The target is a BLUF domain-containing protein, from a family known for sensing blue light through a flavin. The site is a largely hydrophobic surface where a helix near the target's C-terminus meets several strands and neighbouring loops.

Target sequence: MLHCLVYASKAARLMENDDLLHLLQESRNWNETHGLTGLLLYVEGHFLANNEGRFMQVLEGTPDEINLIFDKIKTDERHHQVTVLNQQPIAKRHFKTWSMGFNSLKLEEHLNTPGFFNPDDYFKDTPATPTFNVALNFMKTFYDMNRQYDFHGL

The starting design is a minibinder of 65 residues: HYSEEEKEAKYKQDREIKIPILRFFIPGVSDEKIIEIADYLAKNPDVKANPKARDEYILRVLRRK

Computed backbone of the complex, before any changes:
Amino acid sequence: MLHCLVYASKAARLMENDDLLHLLQESRNWNETHGLTGLLLYVEGHFLANNEGRFMQVLEGTPDEINLIFDKIKTDERHHQVTVLNQQPIAKRHFKTWSMGFNSLKLEEHLNTPGFFNPDDYFKDTPATPTFNVALNFMKTFYDMNRQYDFHGL
Amino acid sequence: HYSEEEKEAKYKQDREIKIPILRFFIPGVSDEKIIEIADYLAKNPDVKANPKARDEYILRVLRRK
Repeated sequence: MLHCLVYASKAARLMENDDLLHLLQESRNWNETHGLTGLLLYVEGHFLANNEGRFMQVLEGTPDEINLIFDKIKTDERHHQVTVLNQQPIAKRHFKTWSMGFNSLKLEEHLNTPGFFNPDDYFKDTPATPTFNVALNFMKTFYDMNRQYDFHGL
Repeated sequence: HYSEEEKEAKYKQDREIKIPILRFFIPGVSDEKIIEIADYLAKNPDVKANPKARDEYILRVLRRK
């Protein structure tokens, strides 16, 4: 029996590239060993004049493995305000593996990192068309709400 | 067959995605205001796509009693 969990959270601080690469490696090692697939997204952006780092994750796996990792996630000091946005049983996995996306000034150094994806590339080809993948709808909407904008032309 | 039913189902699904995300972004706001904001942004894609206009709209809703 498979389950899907979607949550969002606020980073405790803006994450540096080395911190994000470490998080990717730790999470991918754990998730592959425990049969968890999905996506983790880290974005920085303004919302109501606040520039914050924010996470969203989709996890697919058994209820027991999802509950185990989510207990660890809820107490992780790297973020707070951990909020479940959606959860439901699923008939089959949507994601083949577990991957993490974040924007980086050193993007070319990350392109060969296992499990990394570039969010700008991943979401640029997502048109305003109907989709039945609820998790991807959450991720796209969350990504779009964190888009940078120019307050002062700087 | 029924493209209008498909359009309505998509609109309702999009709204149901936005409500939990808005609660995350503006915690402590009443459900009434969250629903109002979600509905407005779904009906006004130009405002949704413009972060400055979106944030100005949201702030006006939040400032009401």

Every structure and every change in binding here is computed by a model, and none is measured. Each mutant is made from, and compared with, the best design so far, called the parent. Replacements are always in the binder.

## Ile26Val/Ala49Leu

Q: Loop residue Ile26 grazes target Phe47 and Leu48, while Ala49 in helix 3 just reaches target Arg147. What does Ile26Val/Ala49Leu do?

A: The pair is predicted to be neutral, so the parent stays. Both new side chains keep the same faint contacts, probably too marginal for their size to matter.

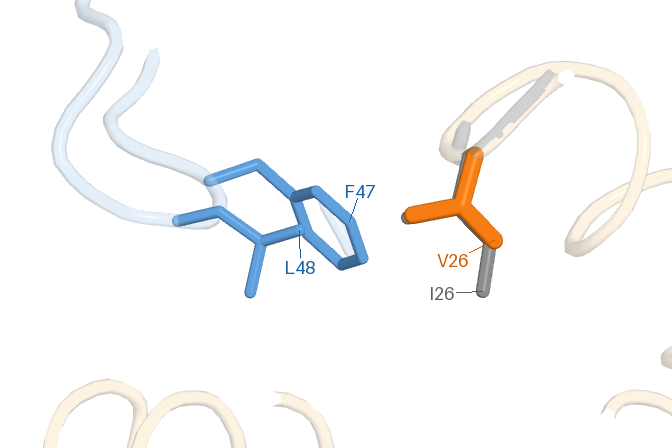
Ile26Val beside target Phe47 and Leu48, with the old side chain gray, the new one orange and target residues blue. The close-ups each come from a single predicted structure, whose polar contacts are dashed; the description keeps to bonds found in a majority of the models.

## Lys18Leu

Q: Lys18 in helix 1 only brushes target Thr141. How does Lys18Leu fare?

A: It ranks higher and becomes the parent. Leu18 rests against Thr141, while binder Gln13 gains a hydrogen bond to target Asn137 and binder Arg54 settles against target Met145. Leucine likely suits threonine's methyl group better than a flexible, charged lysine does.

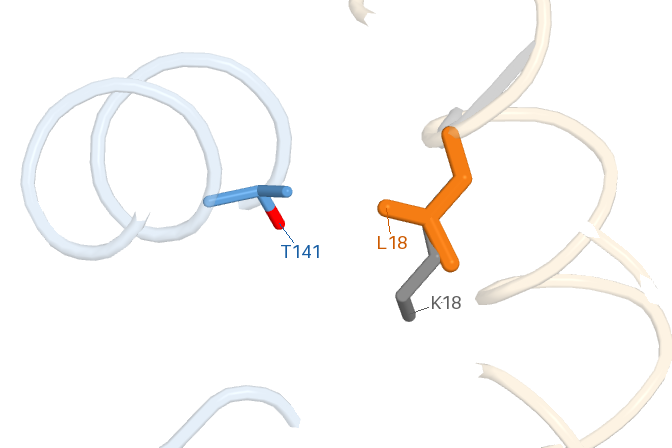
Lys18Leu next to target Thr141.

## Arg54Ala

Q: Binder Arg54 in helix 4 lies against target Phe47 and Met145 and hydrogen-bonds to the backbone of target Asp144 and Met145. What happens with Arg54Ala?

A: The ranking hardly moves, and arginine stays. Ala54 has no lasting target contact, but binder Ile26, Pro51 and Asp55 pick up contacts with target Phe47, Arg147 and Tyr149, respectively, which may compensate.

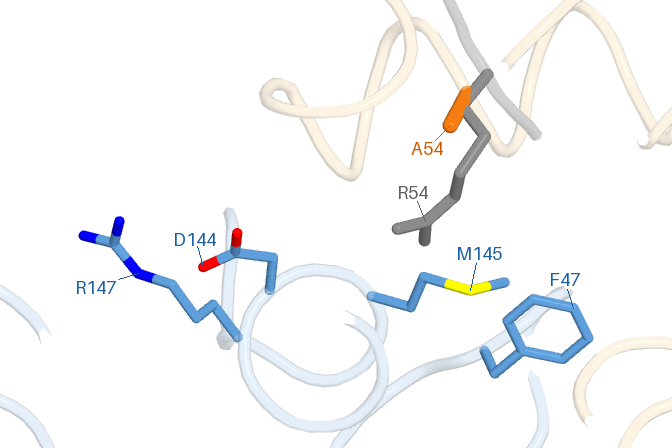
Arg54Ala with target Phe47, Asp144, Met145 and Arg147.

## Ile17Val/Pro20Ala

Q: In helix 1, Ile17 contacts target Asn137, Phe138 and Thr141, and Pro20 contacts target Leu85 and Phe138. How does Ile17Val/Pro20Ala compare?

A: This mutant is predicted to be beneficial, and both replacements carry forward. The smaller residues keep the same partners. Binder Gln13 now meets target Val134 and binder Asp14 hydrogen-bonds to target Asn137, though helix 4 loses some contact with target Phe47 and Leu48. Removing proline may regularize the helix, or valine may fit more easily; their contributions cannot be separated.

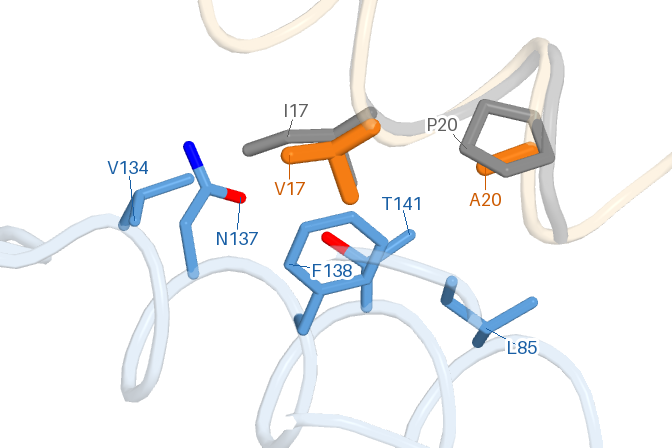
Ile17Val/Pro20Ala with target Leu85, Val134, Asn137, Phe138 and Thr141.

## Tyr2Arg

Q: Tyr2, in the N-terminal loop, skims target Ala128, Thr129 and Pro130. What is the effect of Tyr2Arg?

A: It ranks level with the parent and is set aside. Arg2 finds no stable partner. Binder Lys10 and Asp14 gain contacts with target Thr129, without evident benefit.

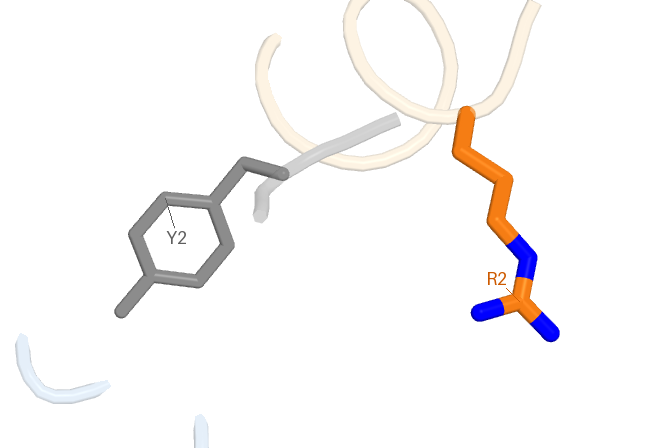
Tyr2Arg, with the old binder laid onto the new pose and no target residue near enough to draw.

## Phe24Ser

Q: Phe24 in helix 1 nestles among target Ala8, Ser9, Lys10, Thr83 and Phe142, and its backbone hydrogen-bonds to target Gln81. Where does Phe24Ser rank?

A: It ranks lower, so Phe24 remains. Serine makes only glancing contact with target Ala8, Arg54, Thr83 and Leu85. It is probably too small and polar to fill the space the ring leaves.

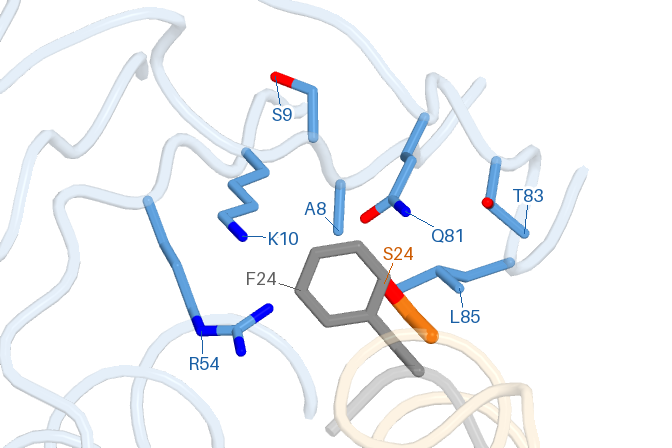
Phe24Ser among target Ala8, Ser9, Lys10, Arg54, Gln81, Thr83 and Leu85.

## Pro51Val

Q: Pro51 in helix 4 sits against target Tyr149. What does Pro51Val change?

A: The predicted effect is neutral, and the parent is kept. Val51 touches target Gln148 as well as Tyr149, but binder Phe24 loses contact with target Phe142. Either small nonpolar residue seems adequate here.

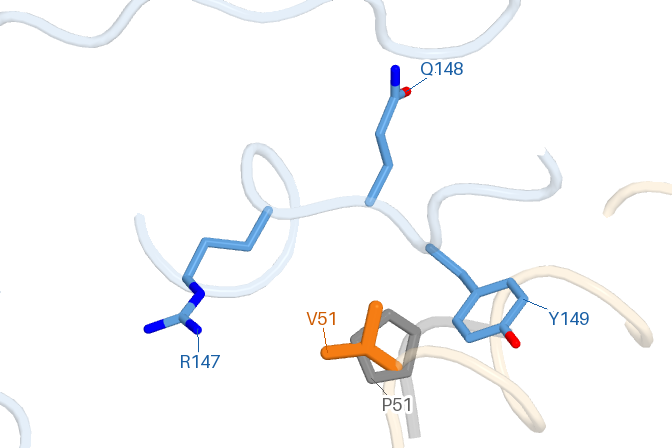
Pro51Val near target Arg147, Gln148 and Tyr149.

## Phe25Leu

Q: Phe25 in helix 1 contacts target Phe47, Arg54, Phe142, Met145 and Asn146. How does Phe25Leu fare?

A: The mutant ranks higher and takes over as parent. Leu25 keeps only target Phe47 and Arg54, while binder Asp55 regains contact with target Leu48. The contacts alone do not explain the gain, though a smaller side chain might ease crowding.

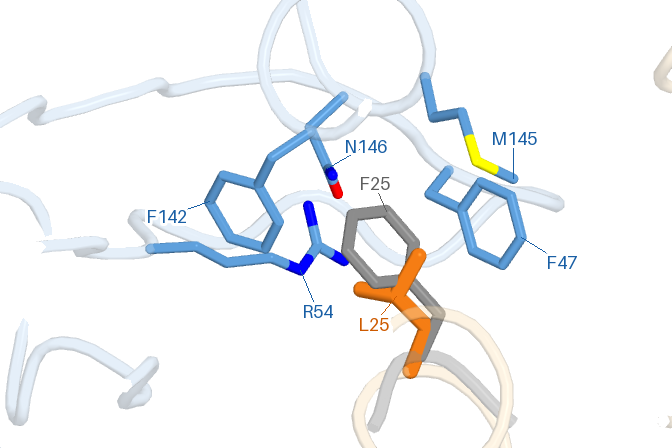
Phe25Leu with target Phe47, Arg54, Phe142, Met145 and Asn146.

## Lys65Arg

Q: Lys65, at the binder's C-terminus, has no persistent target contact. What comes of Lys65Arg?

A: The ranking is essentially unchanged, and lysine stays. Arg65 is equally unengaged, presumably just holding the same charge outside the interface.

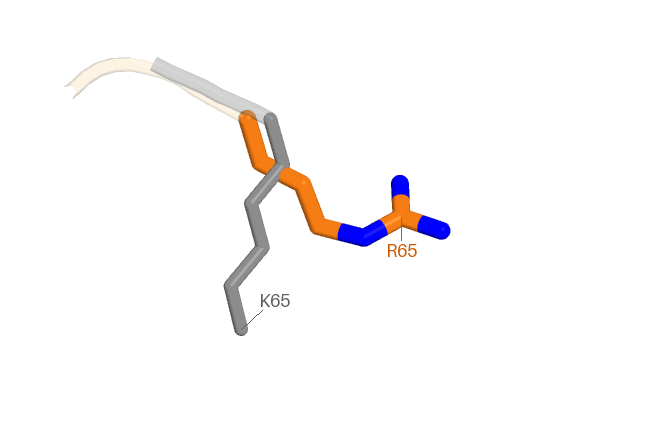
Lys65Arg, with no target residue close enough to show.

## Lys48Tyr

Q: Binder Lys48 in helix 3 lightly touches target Thr141. What does Lys48Tyr do?

A: It is predicted to be neutral and is not adopted. Tyr48 leans on target Asp144 and hydrogen-bonds to it, but binder Arg54 loses its bond to the backbone of target Met145. The gain and loss may cancel.

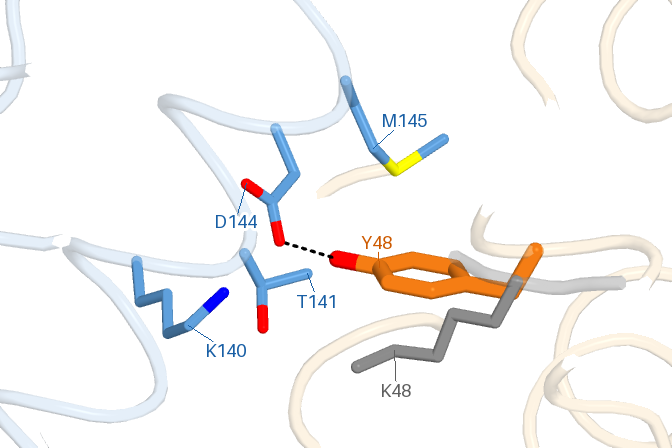
Lys48Tyr beside target Lys140, Thr141, Asp144 and Met145.

## Glu16Phe

Q: Glu16 in helix 1 has no regular partner on the target. How does Glu16Phe compare?

A: It ranks about the same, leaving the parent in place. Phe16 reaches target Asn86, Val134 and Phe138, so the contacts do not explain the lack of improvement.

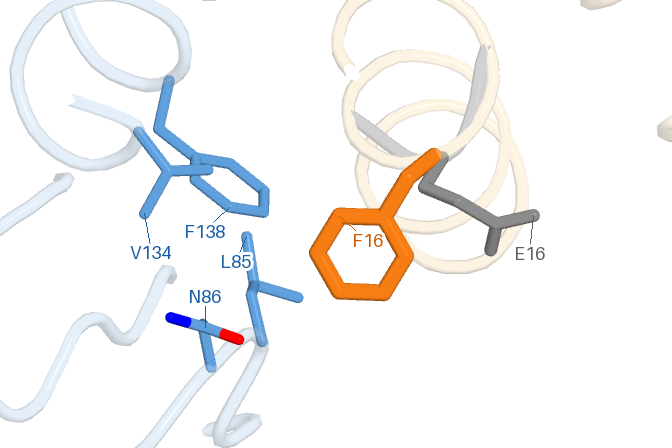
Glu16Phe with target Leu85, Asn86, Val134 and Phe138.

## Val17Ile/Ala20Pro

Q: Val17 touches target Asn137, Phe138 and Thr141, and Ala20 touches target Leu85 and Phe138. With Leu25 now present, what happens when Val17Ile/Ala20Pro restores the original helix 1 pair?

A: The reversal is predicted to be deleterious, so Val17 and Ala20 stay. Their positions keep the same partners, but binder Gln13, Asp14 and Phe24 lose contacts with target Val134, Asn137 and Thr83, respectively. This suggests the pair influences how the whole helix sits.

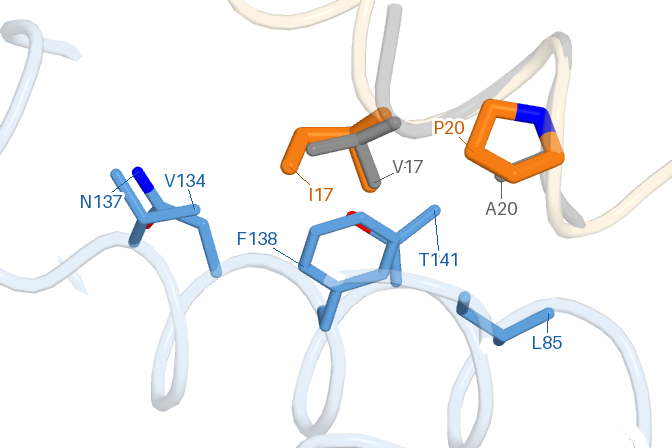
Val17Ile/Ala20Pro against target Leu85, Val134, Asn137, Phe138 and Thr141.

## Glu4Pro

Q: Glu4, early in helix 1, makes no sustained target contact. Where does Glu4Pro rank?

A: It roughly ties with the parent and is dropped. Pro4 also stays off the target. Proline is often tolerated in a helix's first turn, which may apply here.

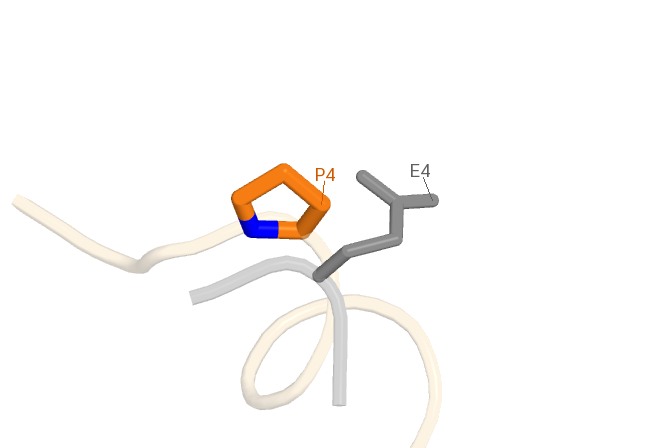
Glu4Pro, with no target residue within drawing range.

## Ile58Phe

Q: Ile58 in helix 4 rests on target Phe47 and Leu48. What is the effect of Ile58Phe?

A: This mutant ranks lower, and isoleucine is retained. Phe58 keeps both partners and adds target Met145, but binder Leu25 loses target Arg54 and binder Asp55 loses target Leu48. The bulkier ring probably displaces its neighbours.

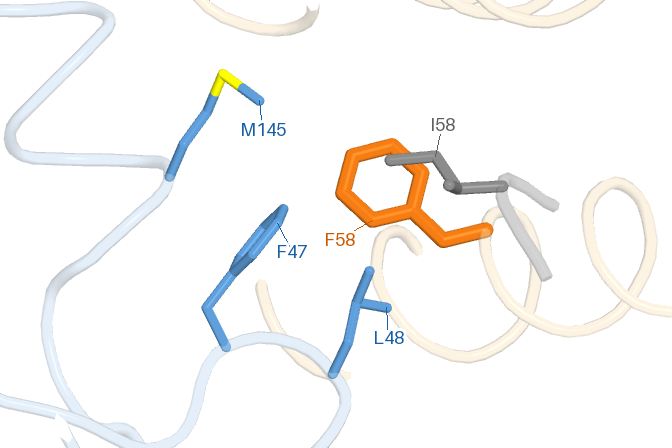
Ile58Phe with target Phe47, Leu48 and Met145.

## Phe24Arg

Q: Phe24 in helix 1 now contacts target Ala8, Ser9, Lys10, Gln81, Thr83 and Phe142. What happens with Phe24Arg?

A: The replacement is predicted to be deleterious and is rejected. Arg24 hydrogen-bonds to Thr83 and the Gln81 backbone and touches target Leu85, but gives up the ring's other partners. Helix 4 also loses contacts. Taken with the serine mutant, this suggests that the position needs nonpolar bulk.

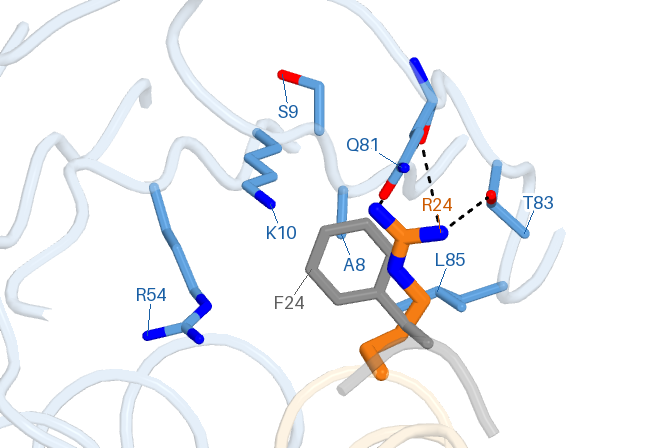
Phe24Arg among target Ala8, Ser9, Lys10, Arg54, Gln81, Thr83 and Leu85.

## Ala9Glu

Q: Binder Ala9 in helix 1 has no consistent target contact. How does Ala9Glu fare?

A: The prediction is neutral, and the parent stands. Glu9 reaches target Thr131, while binder Arg54 loses its hydrogen bond to the backbone of target Met145. The new contact is perhaps too peripheral to matter.

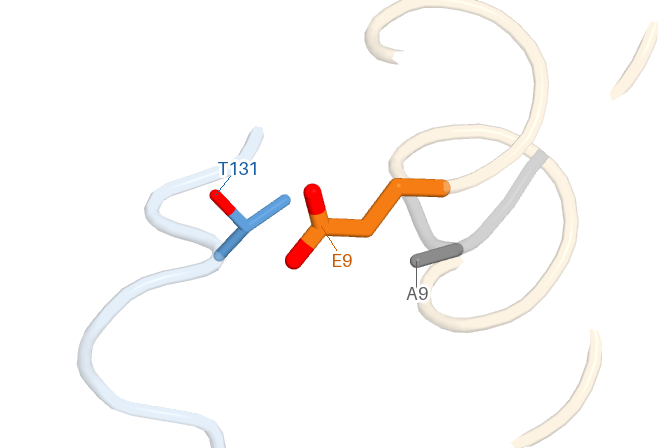
Ala9Glu next to target Thr131.

## What this target wants

The best design carries Ile17Val/Lys18Leu/Pro20Ala/Phe25Leu. It ranks far higher than the start, and its interface is predicted with confidence.

Final sequence: HYSEEEKEAKYKQDREVLIAILRFLIPGVSDEKIIEIADYLAKNPDVKANPKARDEYILRVLRRK

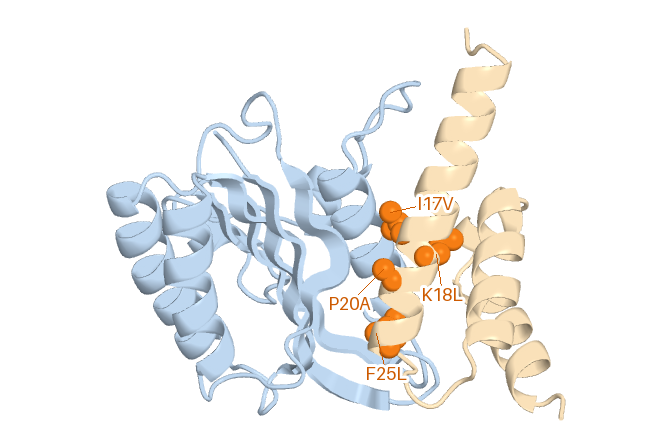
The final complex, with the target pale blue, the binder pale orange and side chains that differ from the start as orange spheres.

The predictions favor a nonpolar face on binder helix 1, laid against target Leu85, Phe138, Thr141 and Phe142. They prefer compact Val17 and Ala20 as a pair, leucine at 18 and 25, and phenylalanine at 24 against the target's strands. Binder Ile21 sits in the middle of this face, and Gln13 and Asp14 hydrogen-bond to target Asn137, although these residues are never varied.

On helix 4, aliphatic Ile58 covers target Phe47 and Leu48, with the untested Asp55 and Leu59 also on Leu48. Binder positions 51 and 54 tolerate the replacements tried.

The predictions argue against a small polar or charged residue at 24, phenylalanine at 25 or 58, and the Ile17 and Pro20 combination. Extra contacts around the rim bring no clear predicted gain, so fit at the centre appears to matter more than a larger footprint.